The target is a bacterial BFN domain-containing protein.

Target sequence: MVPLKVLTLVVAGPTQPSVLVLQPVEDSPAGKSRIIPIWVGPTEAAQIGMALEHVKLERPMTHDLFLDALTNLDARIDSVVIYQARGQVFFSHLILSQAGRLISLDARPSDAVSLALRQDAPLYIEEAVLDSASFPFLFRGEQQTEAELAEFKTFLDHISPEDFGGIEGL

Starting minibinder sequence: RIRVKIELYRNPKSGRYIIKVTITDGDKELTLQLYNSPDSSPEEAIQVALLFADAFLEFFEEKEQ

In silico complex, binder last:
Amino acid sequence: MVPLKVLTLVVAGPTQPSVLVLQPVEDSPAGKSRIIPIWVGPTEAAQIGMALEHVKLERPMTHDLFLDALTNLDARIDSVVIYQARGQVFFSHLILSQAGRLISLDARPSDAVSLALRQDAPLYIEEAVLDSASFPFLFRGEQQTEAELAEFKTFLDHISPEDFGGIEGL
Amino acid sequence: RIRVKIELYRNPKSGRYIIKVTITDGDKELTLQLYNSPDSSPEEAIQVALLFADAFLEFFEEKEQ
């Protein structure tokens, strides 16, 4: 399994899908990186954004309430693992730790990442998913070639939110 | 003609900066807000956003037809 971090959350607008951009931790050095773009709905983007910005509200939102419940049951988030990609949809496990036991829940990456960020829990991707679902991107220096840009646009078309209406936004 | 504007805004709740990228193509405008992880390079985030925005603009033009 490959450790991931959030590079950025790209928010387009209140009616537009947003993109959660993940990156392997090992790719952090300047130059080459593999990025994993995950489409998320506006509500999911807001939750991730609040986690990234450490925003606290007067009333707990659902994600904060979920974590309060875990804490009161002597449980915590152990990790999130992105284990599959099918077309435009990514699948993750939210792994909980309670009394030395690991409990695996199926979760949307948007929810799982949002919760993990709130507890600074590690994110992972299975290597086969990383190899098949990531886009190689060269940061810094040279512009991307026309071929690389065309390849990236084709990759985005395959993960387009066009038919994505409820998948990550469930 | 495409014009790109990059602005930094301080989020009053977090005290951190949000990067706002405004892309104008004629009378069309796309605004993106980037919420970075604390250890992320702002430059890398902007490069990905710009590449993504270009594809995003083309995607919506096709869909509007």

Every structure and binding outcome here is a computational prediction, and none comes from an assay.

## Mutant 1: N36I, S40N, F60Y

If N36I, S40N and F60Y were the only differences from the template (the best design so far, here the starting one), would binding remain the same?

Result: No, it is predicted to decrease sharply. Binder N36, on the third strand, hydrogen bonds to target T8, and loop residue S40 to the backbone of target V6 and L7. Their replacements only graze this strand as the binder moves. Y60, in the binder's helix, gains a hydrogen bond to target Q16, but the lost polar anchors probably matter more.

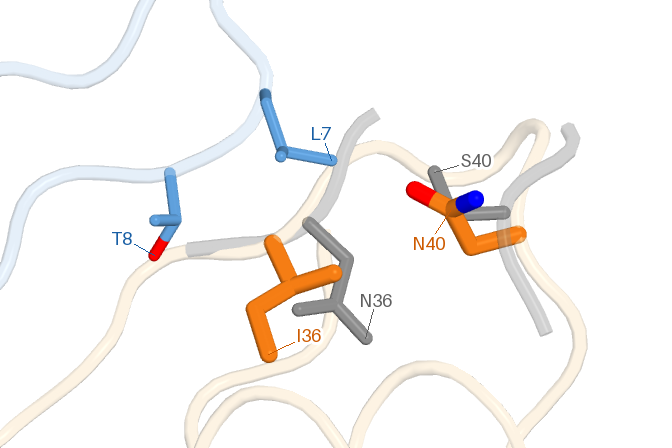
S40N and N36I near target L7 and T8, with the old binder laid onto the new pose, old side chains in gray, new ones in orange and target residues in blue. Throughout, dashed lines are the polar contacts of just the one model drawn; the text goes by what most predictions agree on, which may be fewer bonds.

## Mutant 2: S14K, Q33Y, S37I

How do S14K, Q33Y and S37I look for binding?

Result: Poor; predicted binding deteriorates. Binder loop residue S14 hydrogen bonds to target E53, whereas lysine, despite its complementary charge, finds no lasting partner. Y33 keeps the bond to target V11, which needs only backbone atoms. I37 lies against target T8 instead of V6, and binder N36 loses its bond to T8.

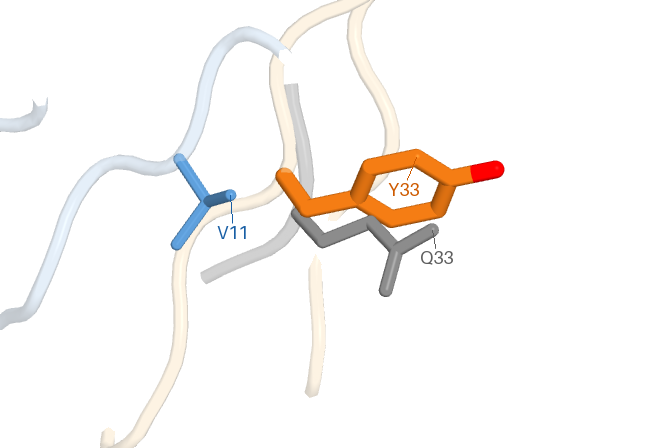
Q33Y beside target V11.

## Mutant 3: L34N, V48F

Does the mutant carrying L34N and V48F still hold onto the target as well as before?

Result: No, it is predicted to hold on less well. Binder strand residue 34 still meets target V10, but now offers a polar amide to a greasy surface. In the helix, F48 keeps valine's contacts with target L7, V21, F137 and F139, trading I35 for T8. Either the polarity or the added bulk could be responsible.

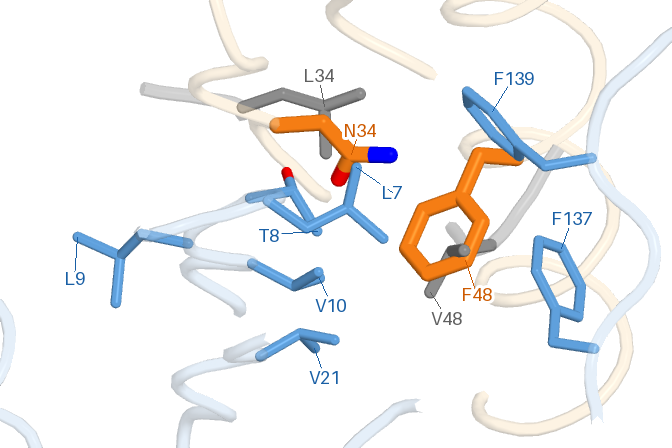
V48F and L34N among target L7, T8, V10, V21, F137 and F139.

## Mutant 4: F52W, A55V

Suppose we introduce F52W and A55V in the binder's helix. What happens to binding?

Result: Predicted binding increases. Binder F52 touches target V19 and W39, while the larger tryptophan gives up W39 and spreads across V10, V19, V21 and P37. The binder resettles, and its S37 gains a backbone hydrogen bond with target L7. Position 55 has no stable contact before or after, so fuller coverage of the hydrophobic sheet is the likelier explanation, though the mutations are not tested apart. This mutant becomes the template.

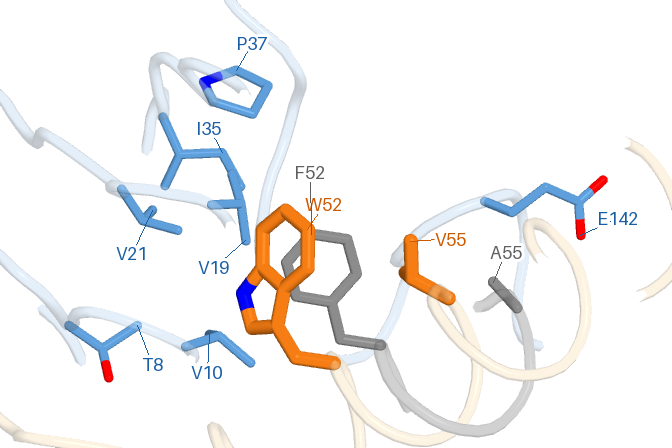
F52W and A55V with target V10, V19, V21 and P37, the old binder laid onto the new pose.

## Mutant 5: S37D, E44Q, E58K

Are S37D, E44Q and E58K deleterious to binding of the target?

Result: No, together they are predicted to be neutral. Binder D37 keeps the backbone bond to target L7 and adds a salt bridge to target K5. In the helix, Q44 bonds to the backbone of target P29 and reaches F139, while K58 just brushes target L156. Polar contacts like these may gain little over contact with water. The template stays.

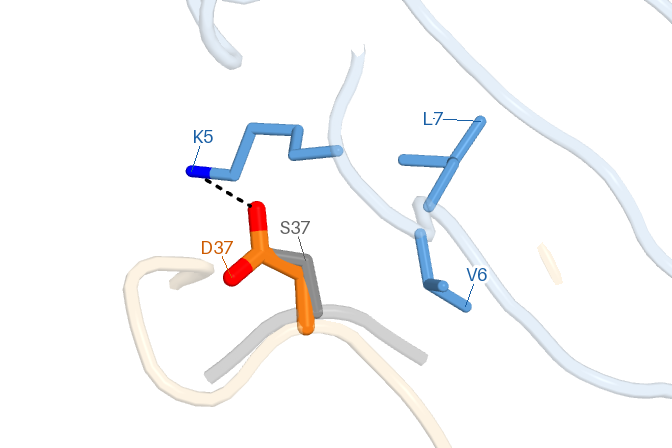
S37D beside target K5, V6 and L7.

## Mutant 6: E44Q, Q47E

Should I prioritize E44Q with Q47E when choosing which binders to make?

Result: No particular reason; predicted binding is essentially unchanged. The pair moves a negative charge about one turn along the binder's helix. Q44 loses glutamate's faint touch on target P29 and A30, and position 47 exchanges contact with target F139 for a hydrogen bond to the R140 backbone. It looks like an even trade, and neither mutation is kept.

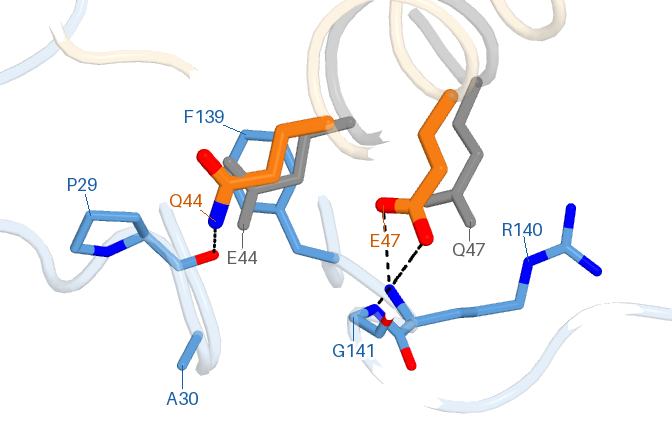
Q47E and E44Q near target P29, A30, F139 and R140, the old binder laid onto the new pose.

## Mutant 7: R10K, F59R

If R10K and F59R were the only differences from the template, would binding remain the same?

Result: Yes, it is predicted to remain about the same. Binder position 10, on the first strand, stays out of the interface. Late in the helix, R59 rests against target P17 as phenylalanine does, perhaps because arginine's long stem can stand in for the ring. The template is unchanged.

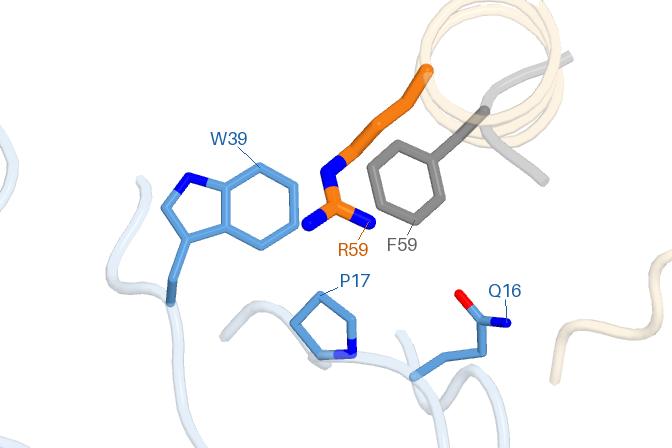
F59R near target Q16, P17 and W39.

## Mutant 8: R16K, E44D

How do R16K and E44D look for binding?

Result: Very poor; modelled binding deteriorates sharply. Binder R16, on the second strand, lies against target L52 and hydrogen bonds to its backbone. Lysine bonds to target H54 instead, and binder Y35 and S37 lose backbone bonds to the target's strand. Helix residue D44 picks up target F139. Arginine's reach and broad guanidinium group may hold the binder in place in a way that charge alone cannot.

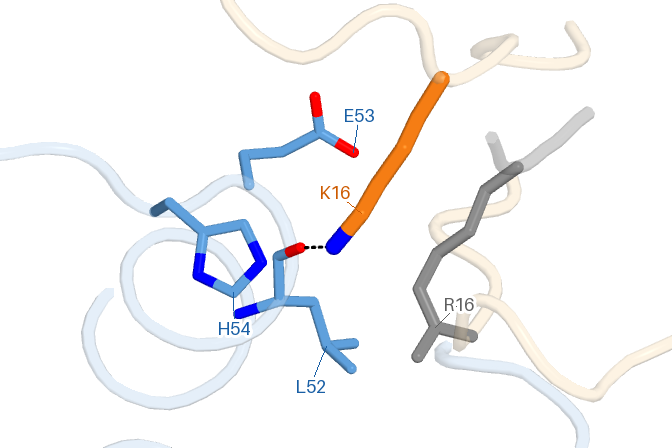
R16K beside target L52, E53 and H54.

## Mutant 9: I2V, R16Q, Y35Q

Does the mutant with I2V, R16Q and Y35Q still hold onto the target as well as before?

Result: No, it is predicted to hold on far less well. No reliable bound arrangement emerges, so only the old contacts can guide us. Binder I2 merely skims target I167, but R16 grips target L52, and Y35 pairs with the backbone of target T8 and L9 while touching L9, V11 and E53. Glutamine supplies neither arginine's charge nor tyrosine's ring, which plausibly weakens both anchors.

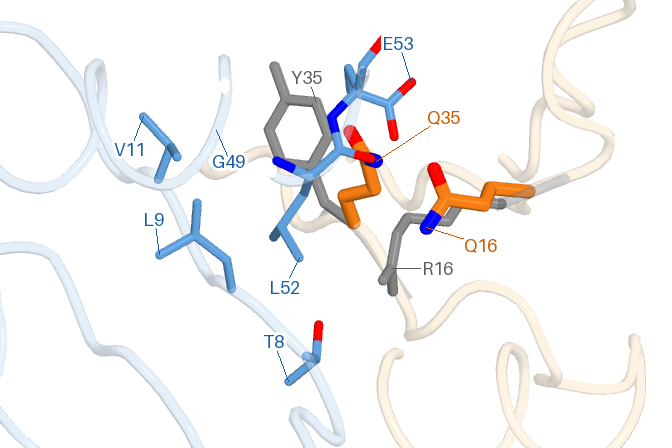
Y35Q and R16Q near target L9, V11, L52 and E53, the mutant laid onto the template's pose.

## Mutant 10: L34Y, F56I, E58H

Suppose we introduce L34Y, F56I and E58H. What happens to binding?

Result: Predicted binding decreases steeply. Binder F56, in the helix, covers target V10, A12, S18, V19 and W39, and the smaller isoleucine reaches only W39. Y34 still meets target V10, and position 58 remains out of contact. The uncovered patch is a likely cost, although tyrosine's bulk may contribute.

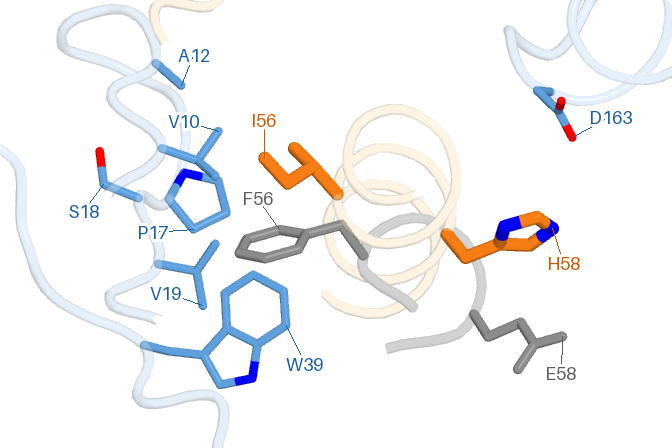
F56I and E58H with target V10, A12, S18, V19 and W39.

## Mutant 11: L34A, W52Y

Are L34A and W52Y deleterious to binding of the target?

Result: Yes, the prediction is strongly deleterious. Alanine at binder 34 is too short to do more than graze target V10. Binder Y52 reaches target A12 and W39 and bonds to the P17 backbone, but abandons V21 and P37, while binder F56 loses target V10 and A12. The hydrophobic center of the interface seems less well filled.

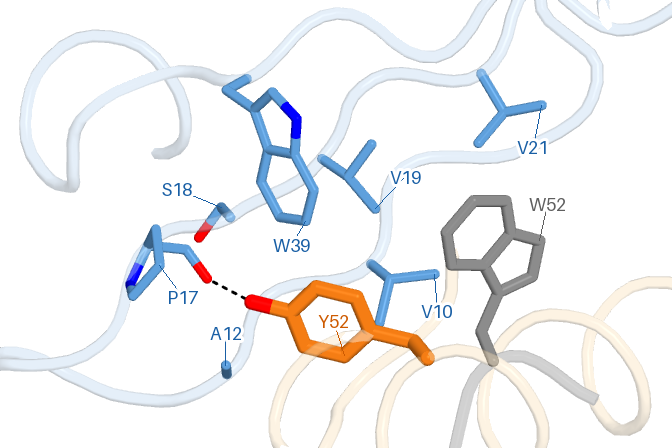
W52Y among target V10, A12, P17, V19, V21 and W39.

## Mutant 12: K5W, N11L, Q33K

Should I prioritize K5W, N11L and Q33K when choosing which binders to make?

Result: No, deprioritize them; predicted binding falls a long way. Binder position 5 stays clear of the target, and K33 retains the backbone bond to target V11. The clearest change is at the end of the binder's first strand, where N11 hydrogen bonds to target E53. Leucine puts a nonpolar group against that acid, probably a poor match, and binder S14 also loses its packing there.

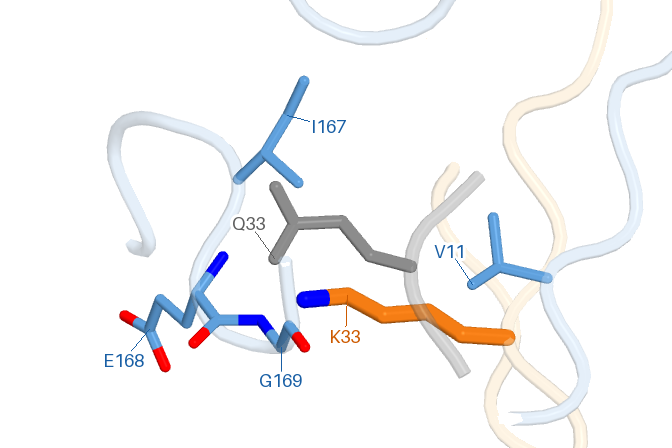
Q33K with target V11, I167, E168 and G169.

## Mutant 13: I2T, N36Y

If I2T and N36Y were the only differences from the template, would binding remain the same?

Result: No, a large decrease is predicted. Binder T2 gives up only a marginal contact with target I167. Y36 leans on target T8 without asparagine's hydrogen bond, and binder V48 slips off T8. Together with mutant 1, this suggests that position 36 needs a short polar side chain.

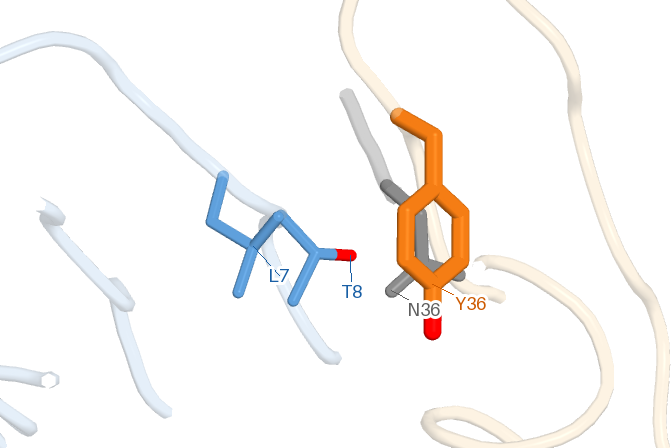
N36Y beside target L7 and T8.

## Mutant 14: E44Q, V48L, K63T

How do E44Q, V48L and K63T look for binding?

Result: Promising; predicted binding improves. Binder V48 touches target T8 and F137, and the longer leucine adds L7 and F139. Q44 also meets F139, while position 63 makes no stable contact. As the binder adjusts, its L51 and W52 reach F152 in a target helix, and W52 adds L156. E44Q appears in two neutral mutants, so leucine's fit is the more likely cause, though it is not isolated. All three mutations enter the template.

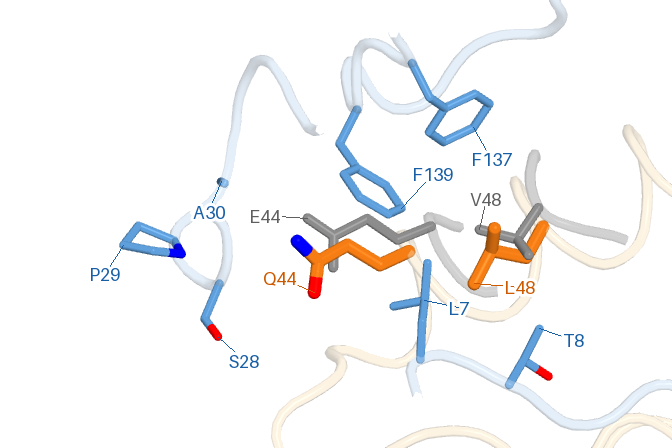
V48L and E44Q near target L7, T8, F137 and F139.

## Mutant 15: Q47Y, L51I

Does the mutant with Q47Y and L51I still hold onto the target as well as before?

Result: No, the model has it holding on less well. In the current template, binder Q47 hydrogen bonds to the backbone of target R140 and G141. Tyrosine swaps those bonds for contact with F139. A turn further along the helix, I51 keeps target F152 but loses F137, possibly because isoleucine branches closer to the backbone. Either loss could matter.

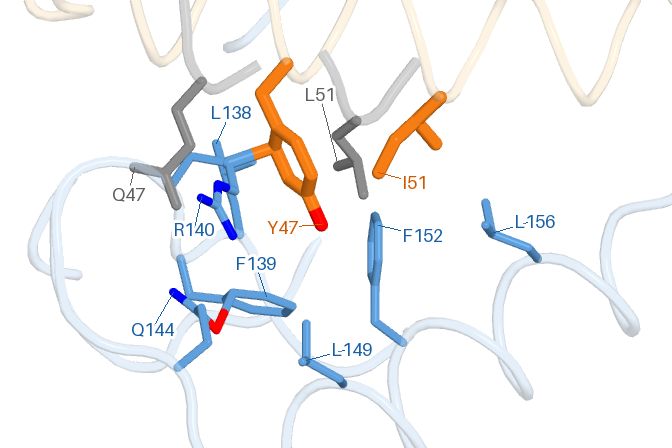
Q47Y and L51I near target F139, R140 and F152.

## Mutant 16: R16K, L48Y

Suppose we introduce R16K and L48Y. What happens to binding?

Result: Predicted binding drops drastically, and the model cannot place the binder with confidence. In the template, binder R16 bonds to the backbone of target L52 and forms a salt bridge with E53, while L48 nestles among target L7, T8, F137 and F139. Tyrosine may crowd that site, but R16K also features in the steep drop of mutant 8, so the blame cannot be divided.

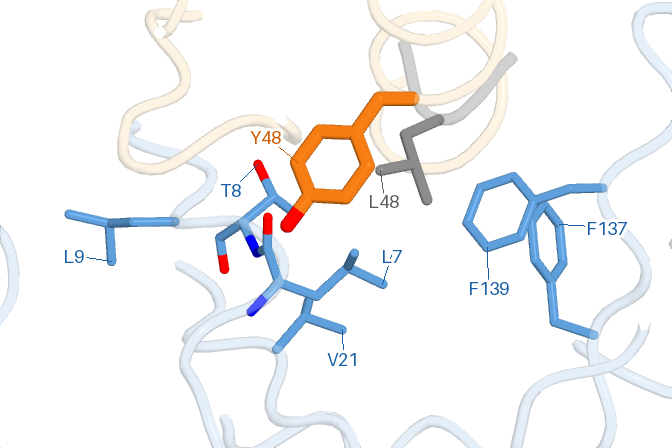
L48Y among target L7, T8, F137 and F139, the mutant laid onto the template's pose.

## Mutant 17: L34Y, F56W

Are L34Y and F56W deleterious to binding of the target?

Result: Yes, severely so in the prediction. Binder Y34 keeps target V10, and W56 adds target P17 and S18 to phenylalanine's A12 and W39. Elsewhere, however, binder R16 loses its bond to target L52, L32 leaves target V10, and L51 leaves target F152. The larger rings may pry neighboring contacts apart. Since mutant 10 also carries L34Y, that mutation could explain both declines.

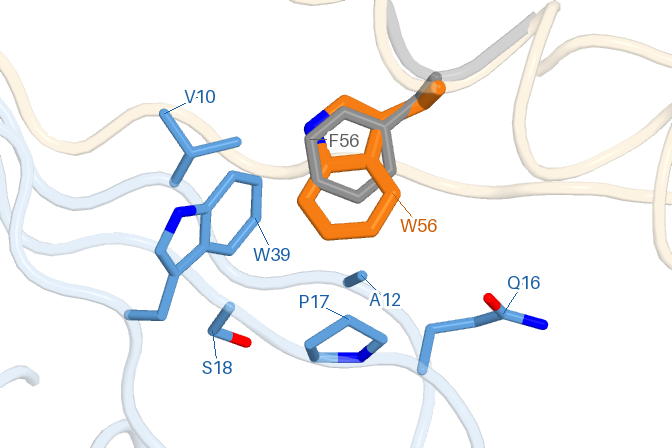
F56W near target A12, P17, S18 and W39, the old binder laid onto the new pose.

## Mutant 18: S14N, Q47I, L51M

Should I prioritize S14N, Q47I and L51M when choosing which binders to make?

Result: No, deprioritize them; computed binding falls sharply. Binder N14 preserves the bond to target E53 and adds one to the L52 backbone, and M51 retains target F137 and F152. The visible loss is at binder 47, where isoleucine's side chain cannot hydrogen bond to the target's R140 and G141 backbone. That echoes mutant 15, though the contacts do not fully explain so large a drop.

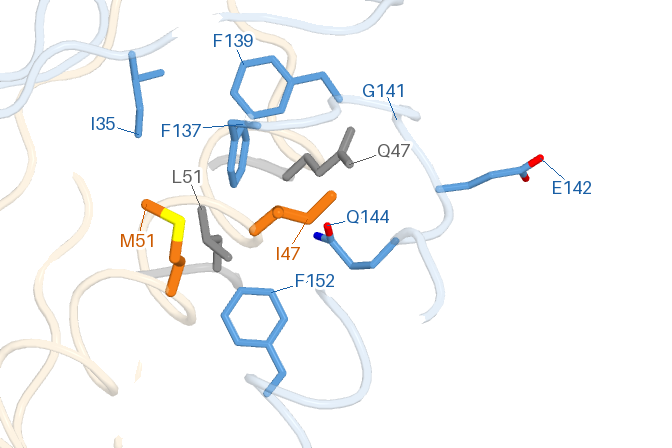
Q47I and L51M near target F137, F139, G141 and F152.

## What the target wants

The best design is mutant 14, which differs from the start by E44Q, V48L, F52W, A55V and K63T. It is predicted to bind far better than the starting design, with a confidently modelled interface.

Final sequence: RIRVKIELYRNPKSGRYIIKVTITDGDKELTLQLYNSPDSSPEQAIQLALLWADVFLEFFEETEQ

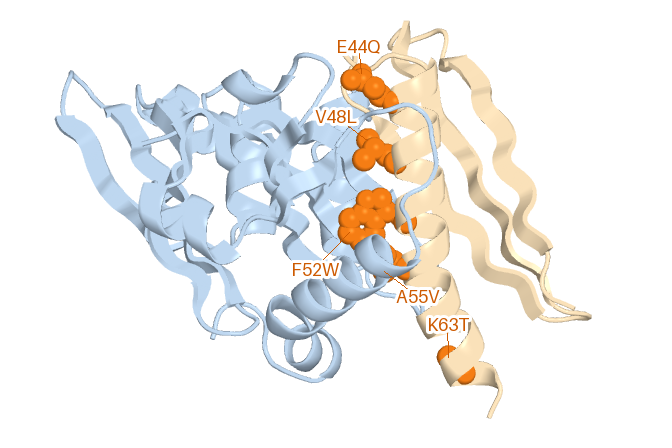
The whole final complex, with the target in pale blue, the binder in pale orange and side chains that differ from the start as orange spheres.

The predictions favor a binder that pairs a strand with the target's sheet and lays a hydrophobic helix face beside it. Binder positions 33, 35 and 37 supply backbone bonds along target L7 to V11. On that strand, the preferred side chains are leucine at 34 against target V10, tyrosine at 35, and asparagine at 36 to bond with target T8.

On the binder's helix, the models favor leucine at 48 near target F137 and F139, tryptophan at 52 across target V10, V19, V21 and P37, and phenylalanine at 56 against target A12 and W39. Binder L51, W52 and V55 also meet the target helix that carries F152 and L156.

Polar anchors flank this core. Binder N11, S14 and R16 converge on target E53, with arginine also holding the L52 backbone. Binder 47 suits a side chain that can hydrogen bond to the target's R140 loop, glutamine in the best design. Binder positions 10, 37, 44 and 59 appear more forgiving, and extra peripheral polar contacts bring no clear predicted gain.

Because every mutant combines mutations, these preferences remain inferences. The predictions argue against replacing binder R16, even with lysine, against aromatic rings at 34 or 48, against resizing the rings at 52 and 56, and against trading the hydrogen bonds at 11, 36 or 47 for hydrophobic bulk.